# Fitting a minibinder to a fruit fly E2 enzyme

A phenylalanine sits on a strand of our target, offering its aromatic ring to anything that docks there. The target is the UBC core domain of ubiquitin-conjugating enzyme E2-24 kDa from Drosophila melanogaster, and the binder is a helical protein of 89 residues.

Target sequence: TSAKRIQKELAEITLDPPPNCSAGPKGDNLYEWVSTILGPPGSVYEGGVFFLDIHFSPEYPFKPPKVTFRTRIYHCNINSQGVICLDILKDNWSPALTISKVLLSICSLLTDCNPADPLVGSIATQYLQNREEHDRIARLWTKRYAT

Starting binder: SLRGDVLYNLYLRARKTLGGLERHRNLGEPFSFARARRNLLFIAAVLHIFGNPEERKESRRLRRAAEEERPSEEMAREFIAIIERMMAD

Predicted complex (target, then binder):
């Protein structure tokens, strides 16, 4: 039933993808996907193309997918290993959520970060205390690693 | 590989766009040209990441076409063609 749910989500995201997102299986492995997110318009990530890895466990959708950034990104909620601090990937997961909604939430996180609960404290401090410098570095990293 | 998996995903997306255009023409099915444009622009942006200099030049031309013209079956076929060539590499 995890496979059926994942196949249904694949059909749905192929037919009606979220804006600026794509996702699908790696080869023949239904439980391992690659996703592509374009940096949100108006954000410091605009113009960037970001690749993510998605892993679905056999307990999906009762357990959240594991979603990590492969592309380097300067963001207080995403660390150097690509780990994403986002509540719906942990304690606020619900089987009613889909990978499409997860990807939309990640896009929202790129547009508006959460510096009050950071994964990378130094970036969060910079965001709060020197936004201009934060944004300059984020745009530099976007240009360097996502173009 | 990342490149191979991404290219295949783009291929499917381009094929879906073409299919929608064809069904709109043949069957009068509702079709969103705005969504099609967004999909083609997405494809062009991602192709640029993986392209060699000639493929990047072609992807920039296709991006410009998708920005300036209404999406068409011919345009979708051009996207499919470049993706197929890149997958064959």
């Amino acid at each position: 039933t995890s496979a059926k749910r994942i196949q249904k989500e694949l059909a749905e995201i192929t037919l009606d993808p979220p804006p600026n997102c794509s996702a699908g299986p790696k080869g023949d492995n239904l439980y391992e996907w690659v996703s592509t997110i374009l940096g949100p318009p108006g954000s410091v990530y605009e113009g960037g193309v970001f690749f993510l890895d998605i892993h679905f466990s056999p307990e999906y959708p009762f357990k959240p997918p594991k979603v990590t950034f492969r592309t380097r990104i300067y963001h207080c909620n995403i660390n150097s290993q690509g780990v994403i601090c986002l509540d719906i990937l942990k304690d606020n997961w619900s089987p009613a959520l889909t990978i499409s909604k997860v990807l939309l939430s990640i896009c929202s996180l790129l547009t508006d970060c959460n510096p009050a609960d950071p994964l990378v404290g130094s970036i969060a401090t910079q965001y709060l205390q020197n936004r201009e410098e934060h944004d300059r570095i984020a745009r530099l990293w976007t240009k360097r690693y996502a173009t | 590989s990342l490149r191979g998996d991404v290219l295949y995903n783009l291929y499917l997306r381009a094929r879906k766009t073409l299919g929608g255009l064809e069904r709109h023409r043949n069957l009068g099915e509702p079709f969103s040209f705005a969504r099609a444009r967004r999909n083609l622009l997405f494809i062009a942006a991602v192709l640029h990441i993986f392209g060699n200099p000639e493929e990047r030049k072609e992807s920039r031309r296709l991006r410009r076409a998708a920005e300036e013209e209404r999406p068409s079956e011919e345009m979708a076929r051009e996207f499919i063609a470049i993706i197929e060539r890149m997958m064959a590499d």

The binder's first two helices lie across the target's strands and nearby loops, from Phe51 on one side to Leu15 and Asp16 on the other. A script chooses the changes, making each variant from the running best. All structures here, and all verdicts on whether binding rises, falls or holds, are computed rather than measured.

## 1. p.Leu2Glu

Binder Leu2, at the start of helix 1, rests against target Phe51 and Arg70. In the model, p.Leu2Glu seems to diminish affinity sharply. No reliable docking emerges. Glutamate could in principle pair with arginine, but a charge is probably a poor neighbour for the aromatic ring.

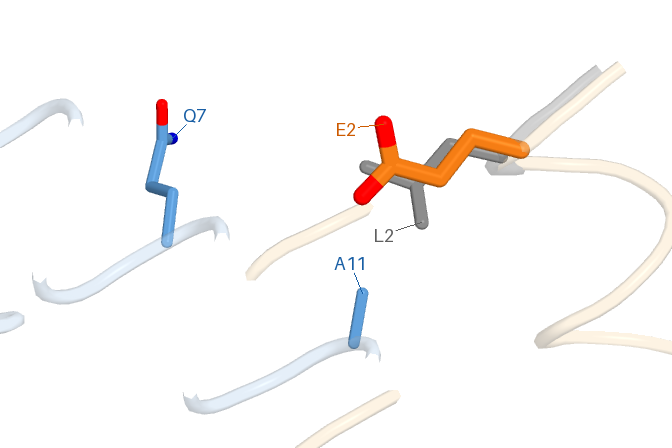
The p.Leu2Glu site near target Gln7 and Ala11, with the old binder overlaid on the new pose, the old side chain gray, the new one orange and target residues blue. The close-ups each come from a single predicted structure, whose polar contacts are dashed; a bond that most other predictions lack is treated as absent in the text.

## 2. p.Phe42Gln

Binder Phe42, on helix 2, spreads over target Asn20, Cys21, Ser22, Thr36 and Leu38. If the binder receives p.Phe42Gln, it is expected to bind far less strongly. Its placement becomes uncertain, plausibly because a flexible, polar amide cannot stand in for a water-excluding ring.

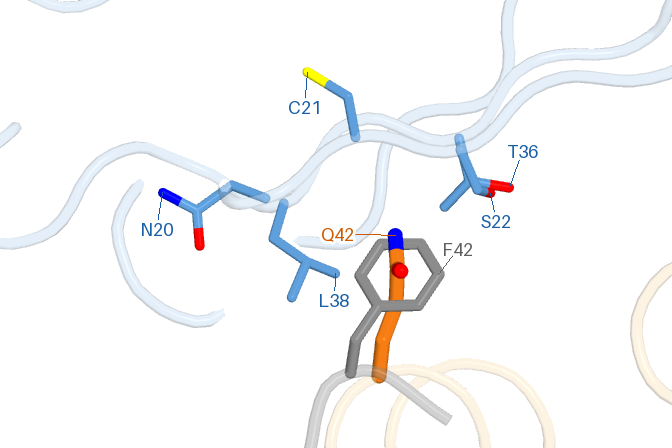
The p.Phe42Gln site with target Asn20, Cys21, Ser22, Thr36 and Leu38.

## 3. p.Asp5Trp and p.Arg38Asp

Binder Asp5, on helix 1, touches target Lys26 and hydrogen-bonds to the Gly27 backbone, while binder Arg38, on helix 2, has no consistent target partner. The computed call for the pair is much weaker binding than the running best. No dependable complex appears. Tryptophan's bulk or the reversed charge could be responsible, and this variant cannot separate them.

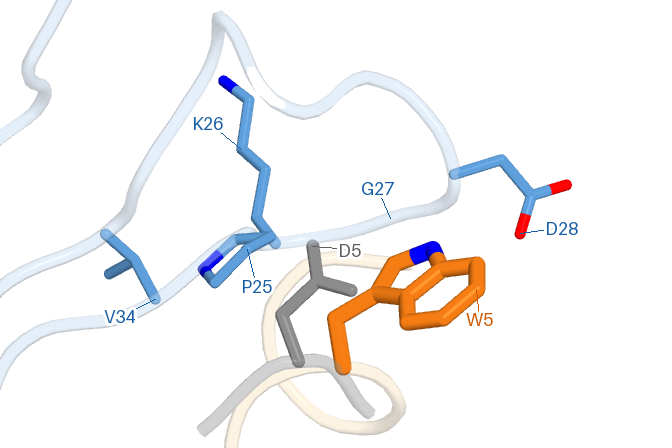
The p.Asp5Trp site beside target Pro25 through Asp28 and Val34.

## 4. p.Asp5Thr

Here binder Asp5, the partner of target Lys26 and Gly27, changes alone. Upon p.Asp5Thr, the complex is predicted to form about as readily. Threonine leaves that loop for target Val34, which binder Val6 stops touching. The trade looks even, and the starting design remains the running best.

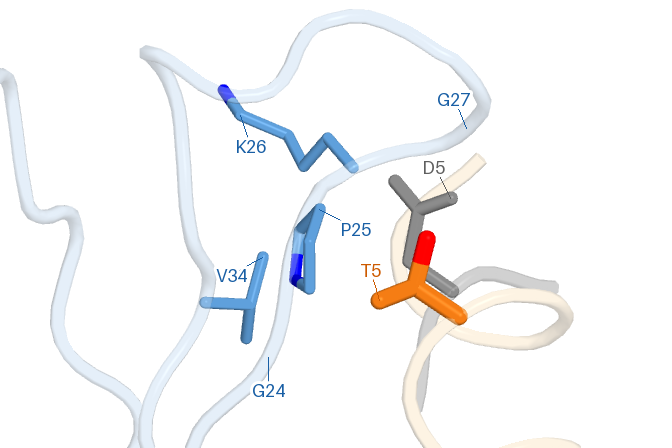
The p.Asp5Thr site with target Gly24 through Gly27 and Val34.

## 5. p.Phe50Arg

Binder Phe50, on helix 2, leans on target Phe51. The binder bearing p.Phe50Arg falls far behind the running best in predicted binding. The model cannot place it with confidence, suggesting again that charge is unwelcome against this ring.

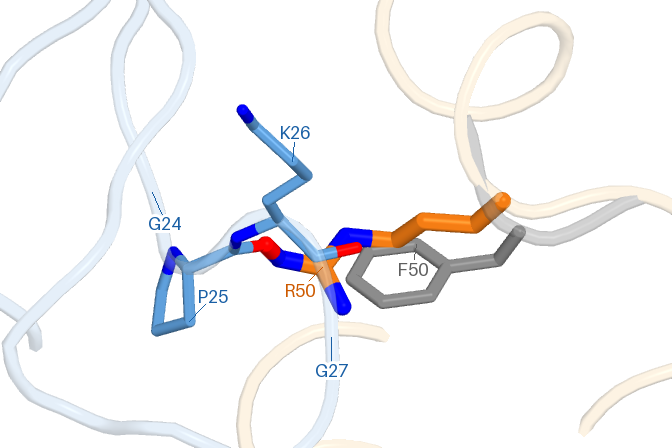
The p.Phe50Arg site near target Gly24 through Gly27, with the old binder overlaid on the new pose.

## 6. p.Ile49Tyr

Binder Ile49, also on helix 2, meets target Val49, Phe51 and the terminal Thr147. An aromatic replacement, p.Ile49Tyr, strengthens modelled binding. Tyrosine keeps those partners and reaches target Ala146, so broader coverage of the chain's end may help. Elsewhere, binder Lys16 gains target Thr14 and binder Val46 loses target Thr36. This variant becomes the running best.

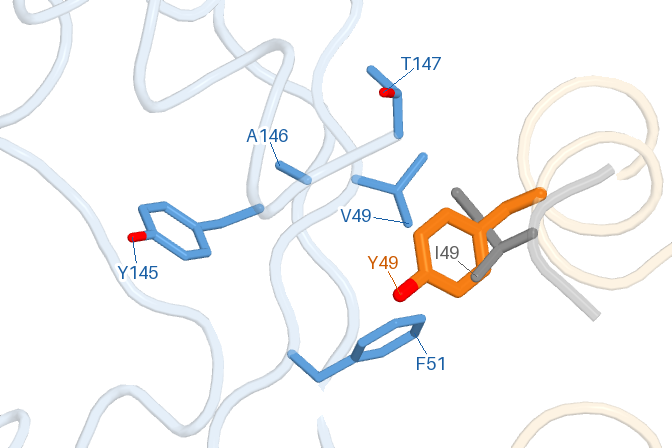
The p.Ile49Tyr site with target Val49, Phe51 and Tyr145 through Thr147.

## 7. p.Asp5Gln and p.Tyr49Met

Binder Asp5 holds the target's Lys26–Gly27 loop, and binder Tyr49 covers target Val49, Phe51, Ala146 and Thr147. Together, the changes seem to diminish predicted affinity greatly. With no trustworthy structure to inspect, neither can be singled out.

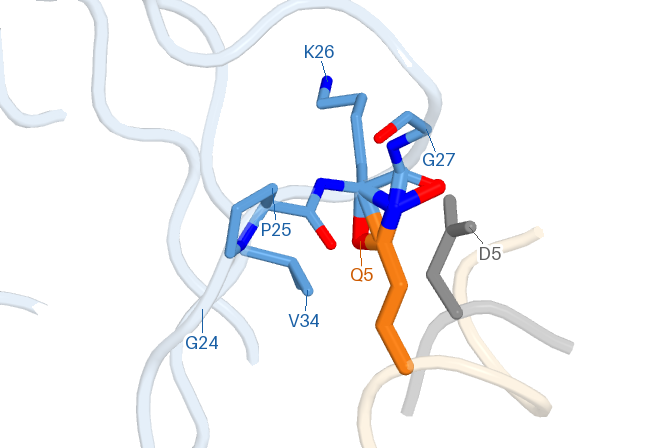
The p.Asp5Gln site with target Gly24 through Gly27 and Val34.

## 8. p.Phe42Tyr

This change adds a hydroxyl to binder Phe42, which lies over target Asn20 through Ser22, Thr36 and Leu38. If the binder takes p.Phe42Tyr, it is predicted to bind much less strongly.

Yet tyrosine hydrogen-bonds to target Ser22 and to the backbones of Ser22 and Thr36. Its packing against Thr36 disappears, and contacts along binder helix 1 shift. The new bonds may not repay the cost of stripping water from the hydroxyl and making room for it.

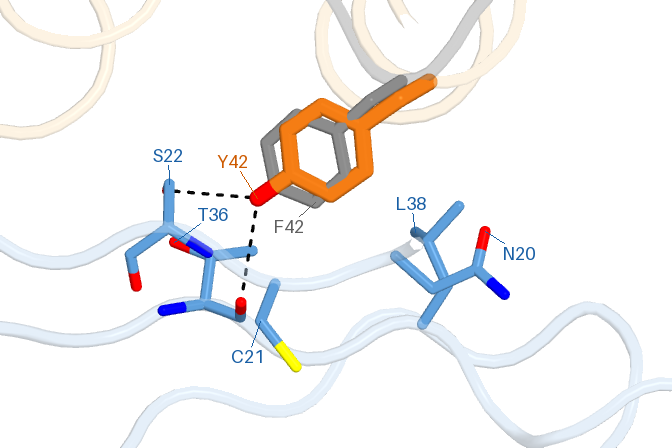
The p.Phe42Tyr site with target Asn20 through Ser22, Thr36 and Leu38.

## 9. p.Thr17Ile and p.Tyr49His

Binder Thr17, on helix 1, makes no lasting target contact, whereas binder Tyr49 spans target Val49, Phe51, Ala146 and Thr147. For this pair, the computed verdict is weakened binding. Binder Ile17 stays clear of the target, His49 loses target Ala146, and binder Val46 regains target Thr36. The more polar histidine is a plausible cause, though it is not tested alone.

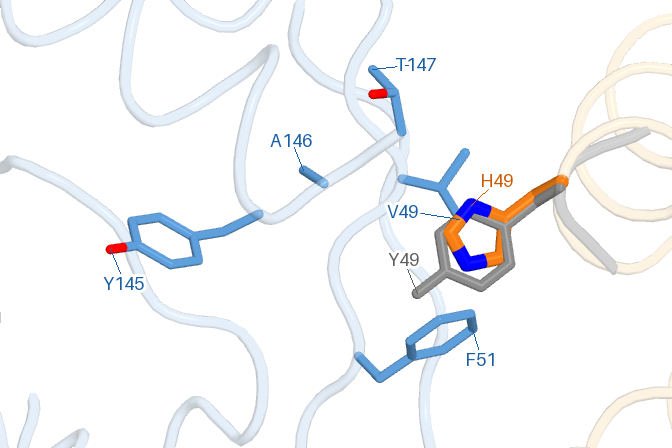
The p.Tyr49His site with target Val49, Phe51 and Tyr145 through Thr147.

## 10. p.Arg35Lys

Binder Arg35, on helix 2, lies against target Asp16 and forms a salt bridge with it. Upon p.Arg35Lys, the modelled complex forms about as readily. Lysine preserves both the charge and the bridge, which would explain the tie. The running best keeps arginine.

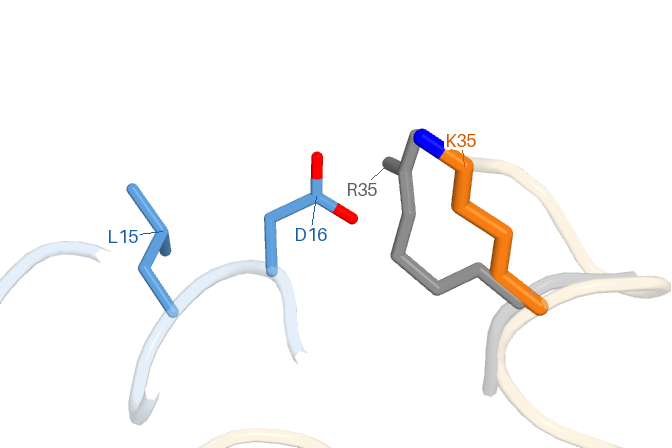
The p.Arg35Lys site with target Leu15 and Asp16.

## 11. p.Leu2Gln

Binder Leu2, against target Phe51 and Arg70, now gets a neutral, polar replacement. The binder bearing p.Leu2Gln is predicted to underperform the running best by a wide margin. Glutamine still reaches Phe51 but loses Arg70. Taken with the glutamate result, this suggests that being uncharged is not enough: the position seems to need a hydrophobic side chain.

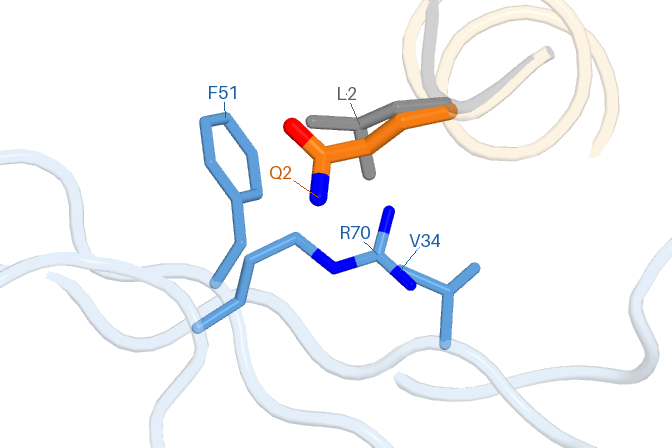
The p.Leu2Gln site with target Val34, Phe51 and Arg70.

## 12. p.Arg35Asn

Binder Arg35 supplies the positive half of the bridge to target Asp16. A charge-removing change, p.Arg35Asn, leaves predicted binding roughly as is. Asparagine instead hydrogen-bonds to the target's Leu15 backbone, and other polar contacts rearrange. The salt bridge appears replaceable, but the change is not carried forward.

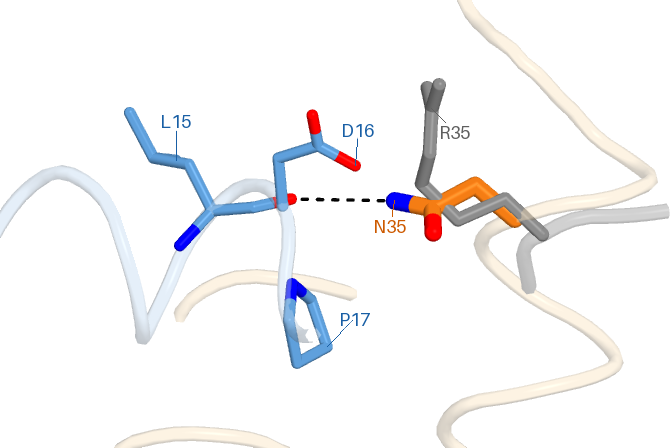
The p.Arg35Asn site with target Leu15, Asp16 and Pro17.

## 13. p.Asp5Thr alongside Tyr49

Binder Asp5 still contacts target Lys26 and Gly27 in the running best. On this background, p.Asp5Thr seems to leave computed affinity intact. Threonine touches target Lys26 and Val34 and hydrogen-bonds to the Lys26 backbone, perhaps making up for the lost Gly27 bond. Aspartate stays.

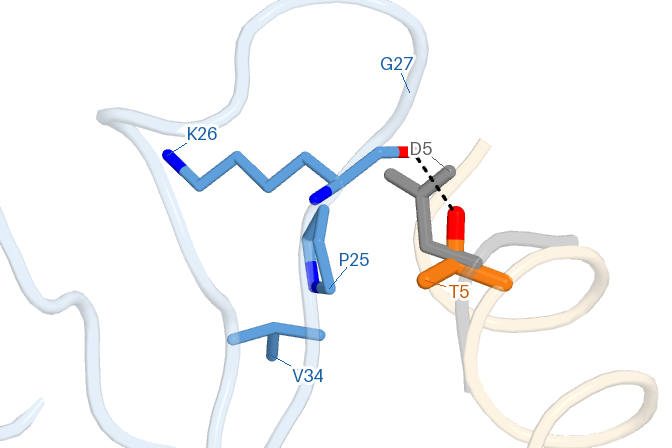
The p.Asp5Thr site with target Pro25, Lys26, Gly27 and Val34.

## 14. p.Asn39Tyr

Binder Asn39, on helix 2, only grazes target Pro17. If given p.Asn39Tyr, the binder is expected to bind about as strongly. Tyrosine settles on Pro17 and hydrogen-bonds to target Asp16 and the Leu15 backbone. However, binder Arg35 loses its salt bridge, and binder Arg13 its bond to the target's Cys21 backbone. Gains and losses may cancel, and the running best stands.

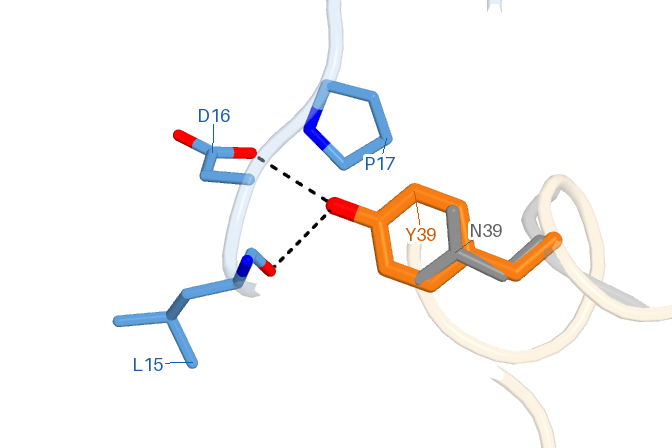
The p.Asn39Tyr site with target Leu15, Asp16 and Pro17.

## 15. p.Phe42Ile

Binder Phe42, covering target Asn20 through Ser22, Thr36 and Leu38, trades its ring for a branched side chain. The computed call for p.Phe42Ile is essentially unchanged binding, so phenylalanine stays.

Isoleucine keeps those partners except Thr36, while binder Arg38 picks up target Pro19 and a salt bridge to Asp16. Set beside glutamine and tyrosine, this suggests that a fully nonpolar side chain matters more here than an aromatic one.

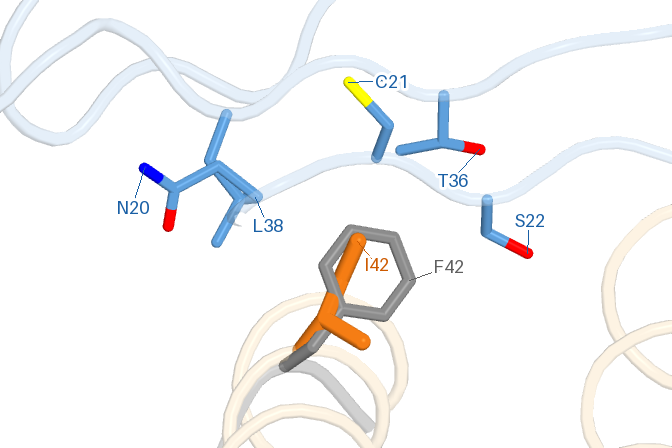
The p.Phe42Ile site with target Asn20 through Ser22, Thr36 and Leu38.

## 16. p.Leu2Asp and p.Val6Phe

Binder Leu2 touches target Phe51 and Arg70, and binder Val6, a helical turn along, touches target Val34 and Phe51. Upon both changes, the complex is predicted to form far less readily. No convincing arrangement is found. Losing leucine could be enough, given its other polar replacements, so we learn little about phenylalanine at position 6.

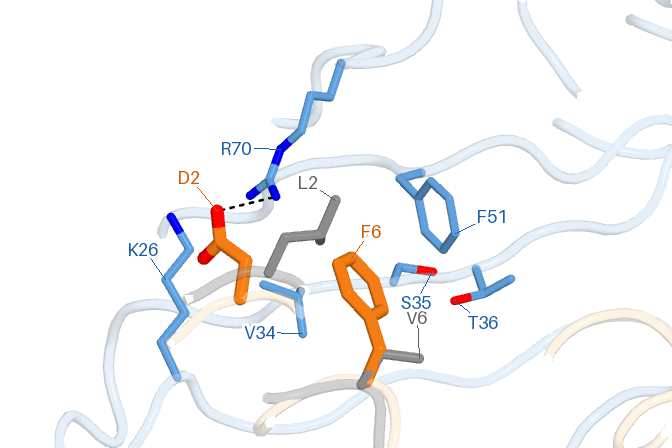
The p.Leu2Asp and p.Val6Phe sites with target Lys26, Val34 through Thr36, Phe51 and Arg70.

## 17. p.Lys16Val

Binder Lys16, on helix 1, lies against Thr14 on a target helix. The binder bearing p.Lys16Val outperforms the running best in predicted binding and takes its place. Valine nestles against target Leu15, which probably suits a compact hydrophobic neighbour better than a long, charged one.

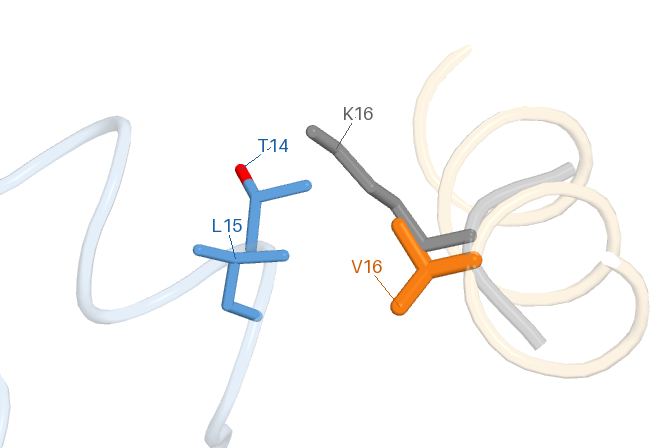
The p.Lys16Val site with target Thr14 and Leu15.

## 18. p.Ile82Gln

Binder Ile82 sits on helix 4, with no regular target contact. A polar replacement, p.Ile82Gln, leaves modelled binding much as it is. Glutamine does not engage the target either, which likely explains the tie. The change is not kept.

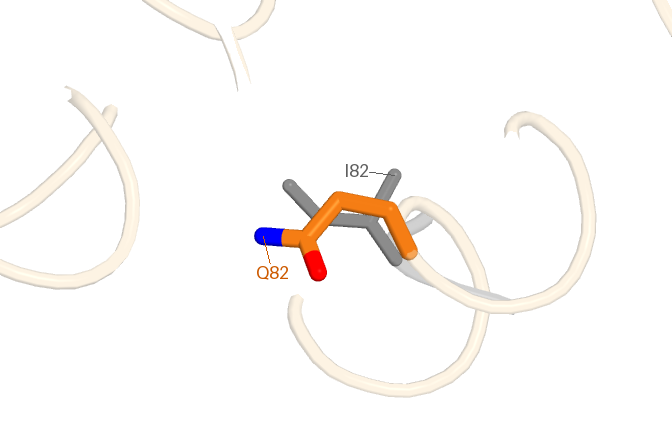
The p.Ile82Gln site, with no target residue near enough to draw.

## 19. p.Arg13Met and p.Tyr49Val

Binder Arg13, on helix 1, touches target Pro17 and hydrogen-bonds to the Cys21 backbone. Binder Tyr49 covers target Val49, Phe51, Ala146 and Thr147. Together, the changes seem to enhance predicted affinity, and both are carried forward.

Methionine lies against target Pro17 and Ser22, while the new valine keeps only target Val49 and Phe51. Binder Asn9 gains a hydrogen bond to the target's Val34 backbone, and binder Arg38 and Val46 reach target Pro19 and Val49, respectively. The helices may seat better overall, but neither change can be credited alone.

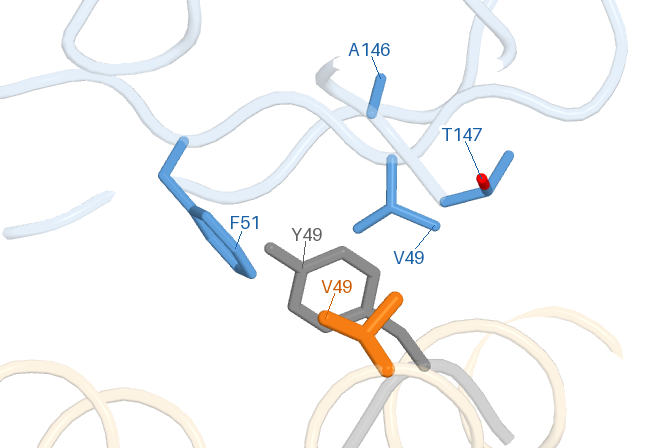
The p.Tyr49Val site with target Val49, Phe51, Ala146 and Thr147.

## What this target wants from a binder

The best design of the series carries p.Arg13Met, p.Lys16Val and p.Ile49Val relative to the start. Its predicted binding is far better, and its interface is modelled with confidence.

Final binder: SLRGDVLYNLYLMARVTLGGLERHRNLGEPFSFARARRNLLFIAAVLHVFGNPEERKESRRLRRAAEEERPSEEMAREFIAIIERMMAD

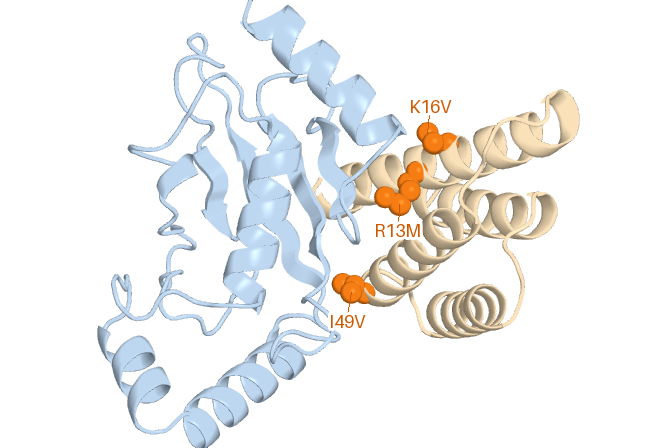
The whole final complex, with the target pale blue, the binder pale orange and side chains that differ from the start as orange spheres.

The predictions favor hydrophobic cover around target Phe51, supplied by binder Leu2, Val6, Phe50 and position 49. At 49, tyrosine improves on isoleucine, and valine does well when accompanied by Met13, so reaching the target's tail appears optional. Binder position 42 wants a wholly nonpolar side chain, phenylalanine or isoleucine, over target Asn20 through Ser22 and Leu38. Toward target Leu15 and Pro17, the predictions favor binder Val16 and, less certainly, Met13.

The polar contacts look more forgiving. Binder position 5 accepts aspartate or threonine, and position 35 accepts arginine, lysine or asparagine. What the predictions warn against is a polar or charged residue at binder position 2, arginine at 50, and polar groups at 42, even when they bring new hydrogen bonds.